Substitutions in a minibinder against a four-helix bundle protein

The target was a four-helix bundle protein from the Patescibacteria group, and the sequence used may represent one domain of it.

Target sequence: MENNILKVKIHEFIKLTYQYSNQFPKNELYALTSQLRRAAVSVMLNFLEGYARIKENVKLNFWEISYGSARECKYIIYLAKELKYFSEDEYLRLTNLIDEISAMLWVSMTKIKNRKL

The site lay on a largely helical surface, formed by residues between Asn3 and Tyr18 and between Arg37 and Lys59 of the target. The binder was a 70-residue miniprotein whose starting version could not be placed reliably on the target.

Starting sequence: SNAERVLAAVGRFARYFRDNTGVNGRPSVKRARRNVERALQKIRDAEVPTVDQLYEAGWAFFDLIVAVKQ

Folding the sequences together gives this model.
Amino acid sequence: MENNILKVKIHEFIKLTYQYSNQFPKNELYALTSQLRRAAVSVMLNFLEGYARIKENVKLNFWEISYGSARECKYIIYLAKELKYFSEDEYLRLTNLIDEISAMLWVSMTKIKNRKL
Amino acid sequence: SNAERVLAAVGRFARYFRDNTGVNGRPSVKRARRNVERALQKIRDAEVPTVDQLYEAGWAFFDLIVAVKQ
């Protein structure tokens, strides 16, 4: 149940990042546009790979990479806002969504770590 | 590219699945595998995959993982 919600939110985040970054200047196509989109997809792929694994240490390793990619997205989103590529509403929507994703990943990882203590 | 990364992630899961489970023959797993292969073929055939094609592949991949874990 919680993993289903997390998957849905990550999918929505990816869709919005593609939609909103379509307006980035063309000279960013192989820079911020591609970097943001790469980081966003990495959140999903590492989440799914960790979800699939049985061994908790392997699962945790993948989810830590997913969490790191979410933090990378947050930085790139902030930079794009500073460069005025996003409206205030677009920035807030993306940053609120990635903050929620990050928190859900953190909870999932913490549950694994606490069971091992 | 993101298309290559999706293909690689599915490939890693397929190897993991083959090595760690005995559920290959279940109808739900076979259906989910076919759906993944169809979605990946659309990505392979596209010069520049659309976000909708990547989205379809991600859902199909999740459904396969769920089917295998049942």

All structures and effects on binding described here came from computation, not experiment. Each round introduced substitutions into the best design so far, called the reference, and was judged against it.

1. Binding was assessed for Tyr16Glu + Phe62Tyr + Val66Ile, and the variant was predicted to bind less strongly than the reference. The substitutions put a negative charge in binder helix 1 and enlarged two side chains in helix 3. Neither design had a dependable bound arrangement, so contacts could not explain the loss or assign it to one substitution. The starting design remained the reference.

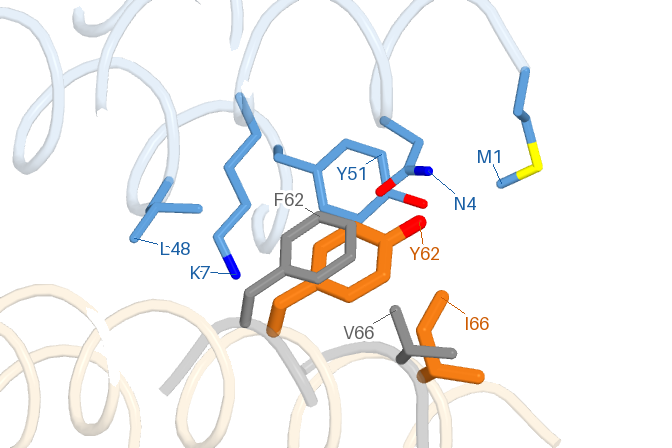
Phe62Tyr + Val66Ile, with old side chains in gray, new ones in orange, and target Met1, Asn4, Lys7, Leu48 and Tyr51 in blue. In every panel, a dashed line is a polar contact in that particular model; the text counts only contacts that most of the models share.

2. The predicted effect of Val51Asp on binding was detrimental. A small hydrophobic side chain in binder helix 3 became a charged one, but with the binder's placement uncertain before and after, the cause stayed unknown. Valine was retained.

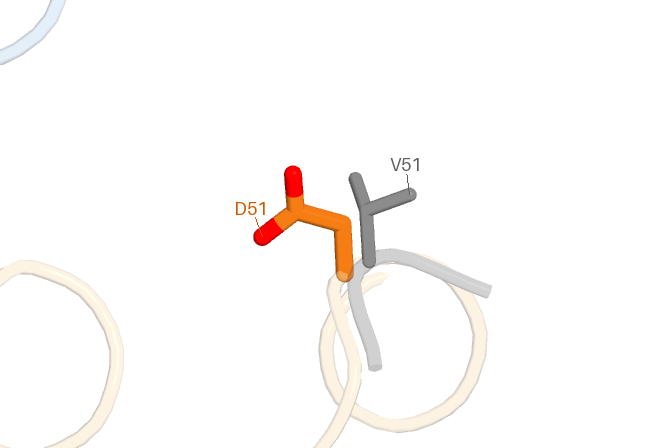
Val51Asp, with the old binder laid onto the new pose and no target residue near enough to be drawn.

3. For the Phe13Ile variant, computed binding was on par with that of the reference. Exchanging an aromatic ring in binder helix 1 for a smaller, branched side chain left the complex poorly defined, with no trustworthy contacts to compare. The reference did not change.

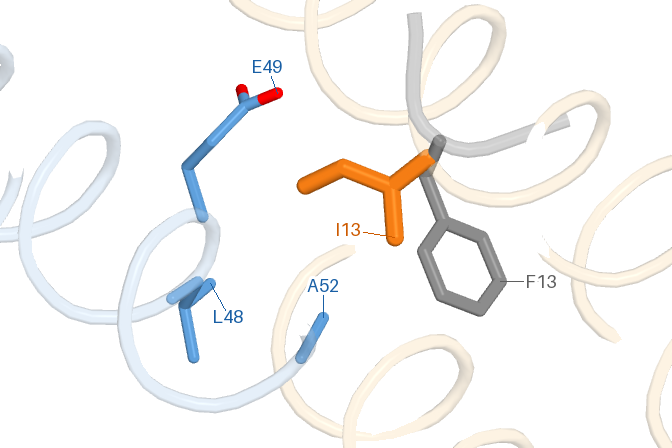
Phe13Ile beside target Leu48, Glu49 and Ala52.

4. With Phe61Ala, the binder was expected to bind the target more avidly. It now took up a well-defined position, in which Ala61 of helix 3 only grazed target Leu48. Since alanine offered so little contact itself, the gain probably came from removing a ring that had kept the binder from seating. This variant became the reference.

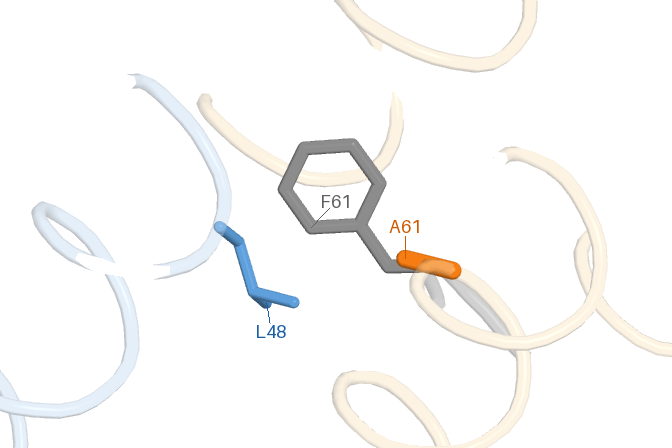
Phe61Ala beside target Leu48.

5. When Asn2Val was assessed, the variant was predicted to bind far less strongly than the reference. At the start of binder helix 1, Asn2 had hydrogen-bonded to target Tyr18 and the backbone of Arg37 while resting against Val41. The valine side chain can form neither bond, and the variant had no reliable placement, suggesting that the amide anchored this end of the helix. Asn2 stayed.

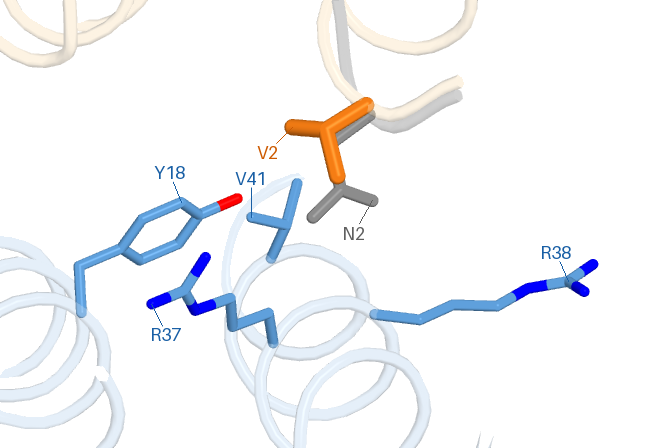
Asn2Val with target Tyr18, Arg37, Arg38 and Val41.

6. The computed effect of Phe62Asp on binding was severely detrimental. In binder helix 3, Phe62 had nestled among target Lys7, Phe47, Leu48 and Tyr51, whereas the aspartate variant lacked a clear binding mode. Burying a short, charged group in this mostly hydrophobic patch was probably costly, even with a lysine nearby. The substitution was dropped.

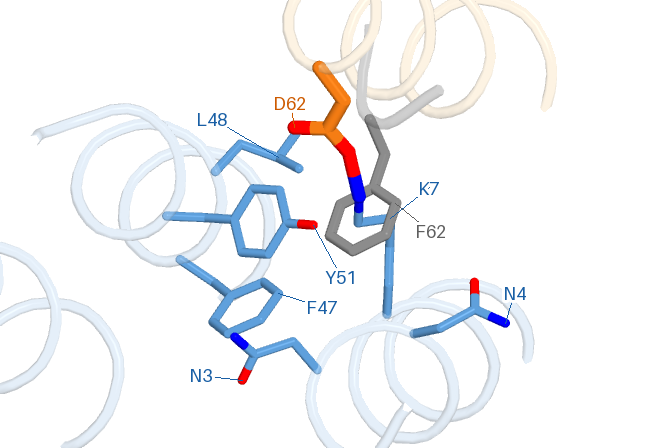
Phe62Asp with target Asn3, Asn4, Lys7, Phe47, Leu48 and Tyr51.

7. For the Phe62Ile variant, modelled binding was weaker than that of the reference. Isoleucine kept the position hydrophobic and cost less than aspartate, yet the binder's placement again became uncertain. The patch around target Phe47 and Tyr51 seemed to need the reach or flat face of a ring as well. Phe62 was kept.

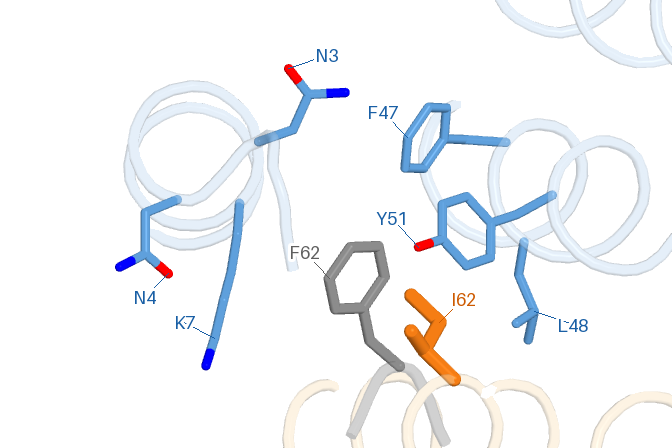
Phe62Ile with target Asn3, Asn4, Lys7, Phe47, Leu48 and Tyr51.

8. With Phe13Ile, now alongside Ala61, the binder was expected to bind far more avidly. Ile13 met the same target residues as phenylalanine had: Leu48, Glu49 and Ala52. Elsewhere on helix 1, binder Val6, Ala9 and Tyr16 gained contacts with target Leu45, Glu49 and Arg53, respectively, while binder Arg5 lost its hydrogen bond to Ser42 and its contact with Leu45. The smaller side chain apparently let the helix settle along the target. Its neutral result in round 3 suggested that this benefit depended on first removing Phe61. The variant became the reference.

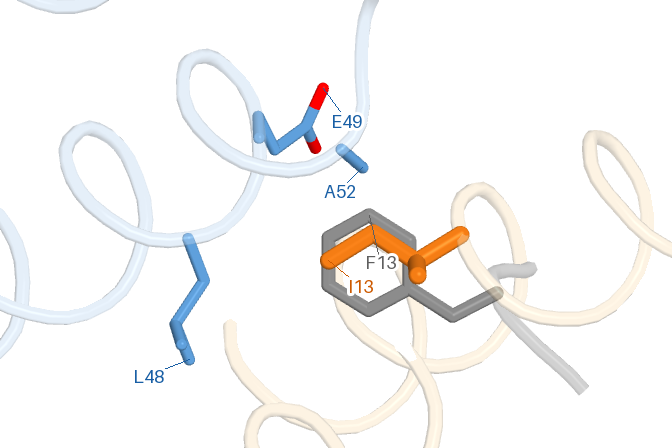
Phe13Ile beside target Leu48, Glu49 and Ala52.

9. Binding was assessed for Ala9Val + Tyr16Trp + Lys69Leu, and the variant was predicted to bind much less strongly than the reference. In binder helix 1, Val9 still touched target Leu45 and Glu49, but Trp16 lost the contact with Arg53. In helix 3, Lys69 had lain against target Tyr51 and hydrogen-bonded to its backbone. Leucine only brushed that residue, although it removed a positive charge near target Lys59. Binder Ile13 and Phe62 also lost touch with target Glu49 and Asn4, respectively, while Arg5 regained Ser42 and Leu45. No single substitution could be blamed, and none was kept.

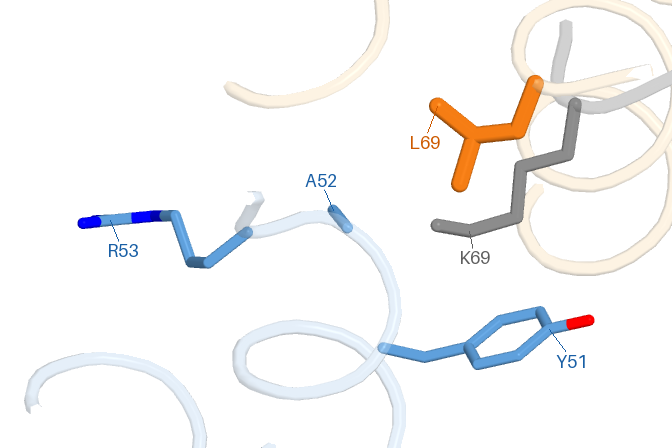
Lys69Leu with target Tyr51, Ala52 and Arg53.

10. The predicted effect of Phe17Leu on binding was neutral. Phe17 in binder helix 1 had rested on target Ala52, which leucine scarcely reached. Binder Tyr16 picked up contact with Ala52 and Arg5 bonded to target Ser42, while Ala9 parted from target Glu49. These shifts may have cancelled out, and Phe17 stayed.

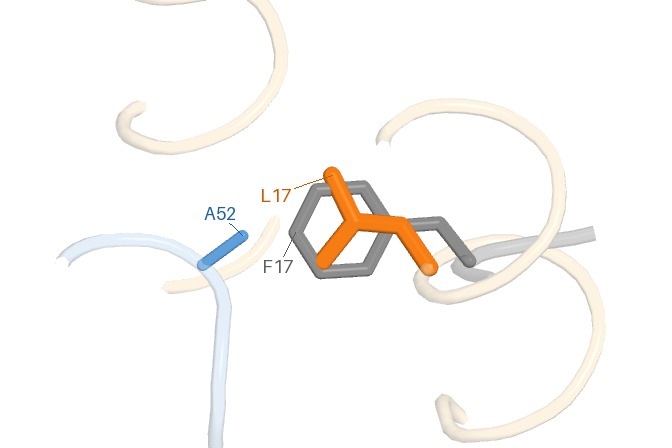
Phe17Leu beside target Ala52.

11. For the Arg12Tyr variant, computed binding was far weaker than that of the reference. Arg12 in binder helix 1 had formed a salt bridge with target Glu49. Tyrosine instead leaned on target Arg53 and hydrogen-bonded to it, apparently a poor exchange for the charge pair. Binder Ala9 also lost Glu49, and the backbone of Trp59 lost its hydrogen bond to target His11, although Arg5 regained Ser42. Arg12 was retained.

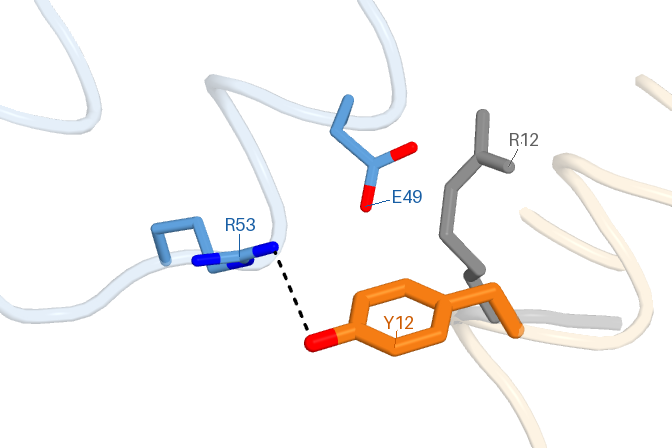
Arg12Tyr with target Glu49 and Arg53.

12. With Trp59Ser, the binder was expected to bind much as before. Trp59 in binder helix 3 had covered target Lys7, Val8 and His11, with a backbone hydrogen bond to the last. Serine made only glancing contact with Lys7 and His11, so the large ring seemed to bring little net benefit. The reference stood.

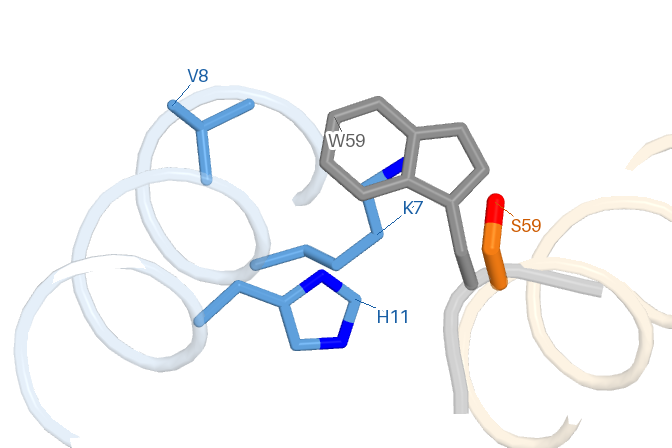
Trp59Ser with target Lys7, Val8 and His11.

13. When Trp59Asp was assessed, the variant was predicted to bind about as strongly as the reference. Aspartate replaced the tryptophan contacts with a salt bridge to target Lys7. The attraction may have been offset by the cost of stripping water from the charges. The substitution was not carried forward.

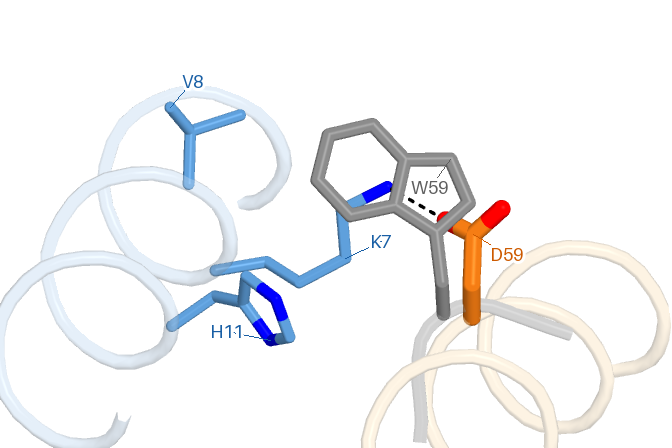
Trp59Asp with target Lys7, Val8 and His11.

14. The modelled effect of Ile13Ser on binding was strongly detrimental. Where isoleucine had fitted against target Leu48, Glu49 and Ala52, serine merely skimmed Ala52. Binder Ala9 and Trp59 lost hold of target Glu49 and His11, respectively, and new contacts from Arg5 to target Ser42 and Leu45 and from Val51 to target Lys15 did not compensate. Position 13 appeared to suit a medium hydrophobic side chain, with phenylalanine too bulky and serine too small and polar. Ile13 stayed.

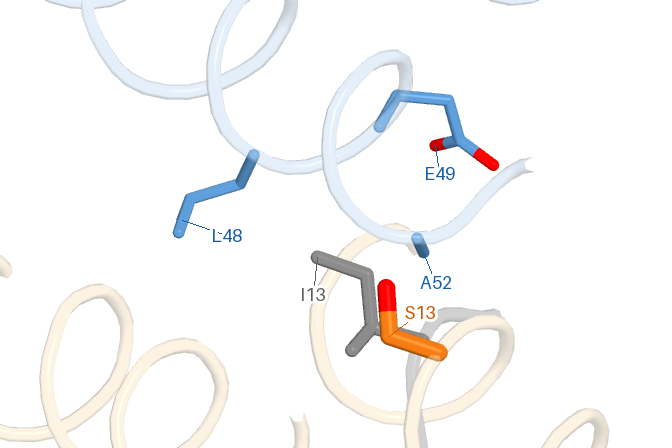
Ile13Ser beside target Leu48, Glu49 and Ala52.

15. For the Trp59Leu variant, predicted binding roughly matched that of the reference, which was kept. Leucine retained contact with target Lys7 but gave up Val8 and His11. Similar results with aromatic, polar, acidic and aliphatic side chains pointed to a tolerant position.

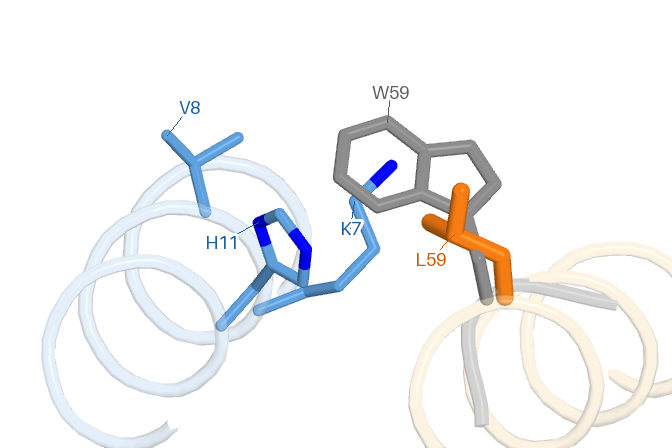
Trp59Leu with target Lys7, Val8 and His11.

16. With Tyr55Leu + Trp59Ser + Asp63Asn, all in helix 3, the binder was expected to bind more avidly. Leu55 kept the tyrosine's side-chain contacts with target His11 and Lys15 and added Ile14, while losing the backbone hydrogen bond to His11. Ser59 traded the tryptophan contacts for a hydrogen bond to target Lys7. Asp63 had been at the fringe of Lys7, and Asn63 found no consistent partner. A hydrophobic fit between Leu55 and Ile14 was a plausible contributor, since Trp59Ser alone had been neutral, but neither of the other substitutions was tested separately. All three entered the reference.

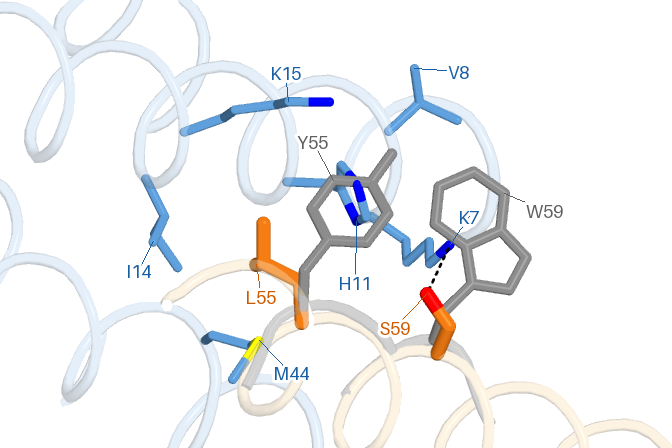
Tyr55Leu + Trp59Ser with target Lys7, Val8, His11, Ile14, Lys15 and Met44.

17. Binding was assessed for Leu54Ile, and the variant was predicted to bind about as strongly as the reference. Leu54 in binder helix 3 had lightly touched target Tyr18 and Met44, whereas isoleucine sat against Val41. Rearranging a side chain of the same size probably just exchanged minor contacts, and Leu54 was retained.

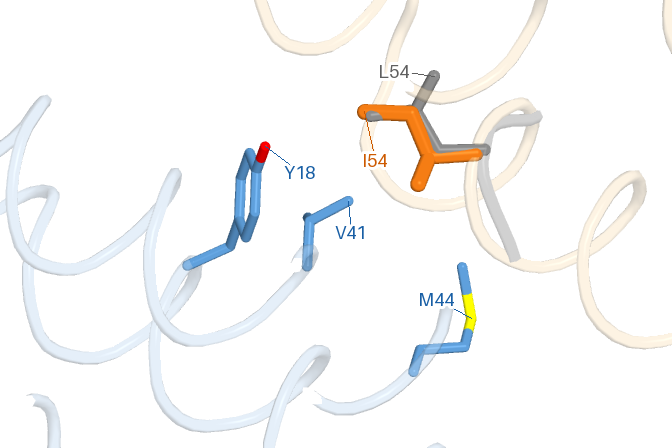
Leu54Ile with target Tyr18, Val41 and Met44.

The best design overall came from round 16. It carried Phe13Ile + Tyr55Leu + Trp59Ser + Phe61Ala + Asp63Asn, had a confidently modelled interface, and was predicted to bind far more strongly than the start.

Final sequence: SNAERVLAAVGRIARYFRDNTGVNGRPSVKRARRNVERALQKIRDAEVPTVDQLLEAGSAAFNLIVAVKQ

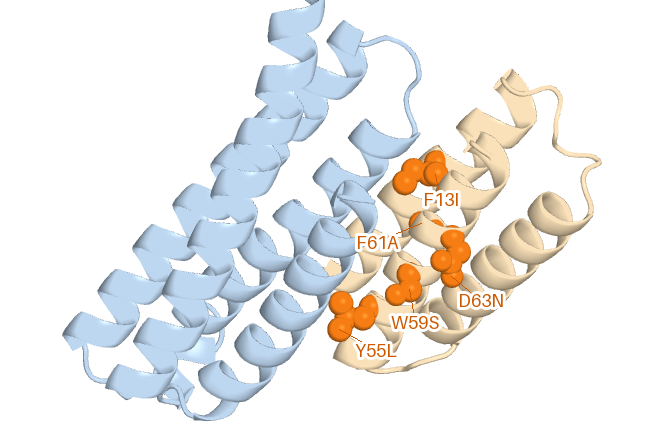
The whole final complex, with the target in pale blue, the binder in pale orange, and side chains that differ from the start as orange spheres.

Against this target, the predictions favored a binder that laid helices 1 and 3 over the hydrophobic surface around Leu45, Phe47, Leu48, Tyr51 and Ala52. On the binder, that meant an aromatic ring at position 62, a medium hydrophobic side chain at 13 and a small one at 61, with Val6, Ala9 and Ile65 adding further contact. Polar anchors were favored too: the Asn2 amide for target Tyr18 and the Arg37 backbone, and the positive charge of Arg12 for target Glu49.

Leu55, Ser59 and Asn63 were supported only as a set, as was keeping Ala9, Tyr16 and Lys69. Binder positions 17 and 54 accepted the hydrophobic exchanges tried, and 59 accepted widely different chemistry. The predictions argued against bulky rings at 13 and 61, serine at 13, aspartate or isoleucine at 62, and giving up either polar anchor.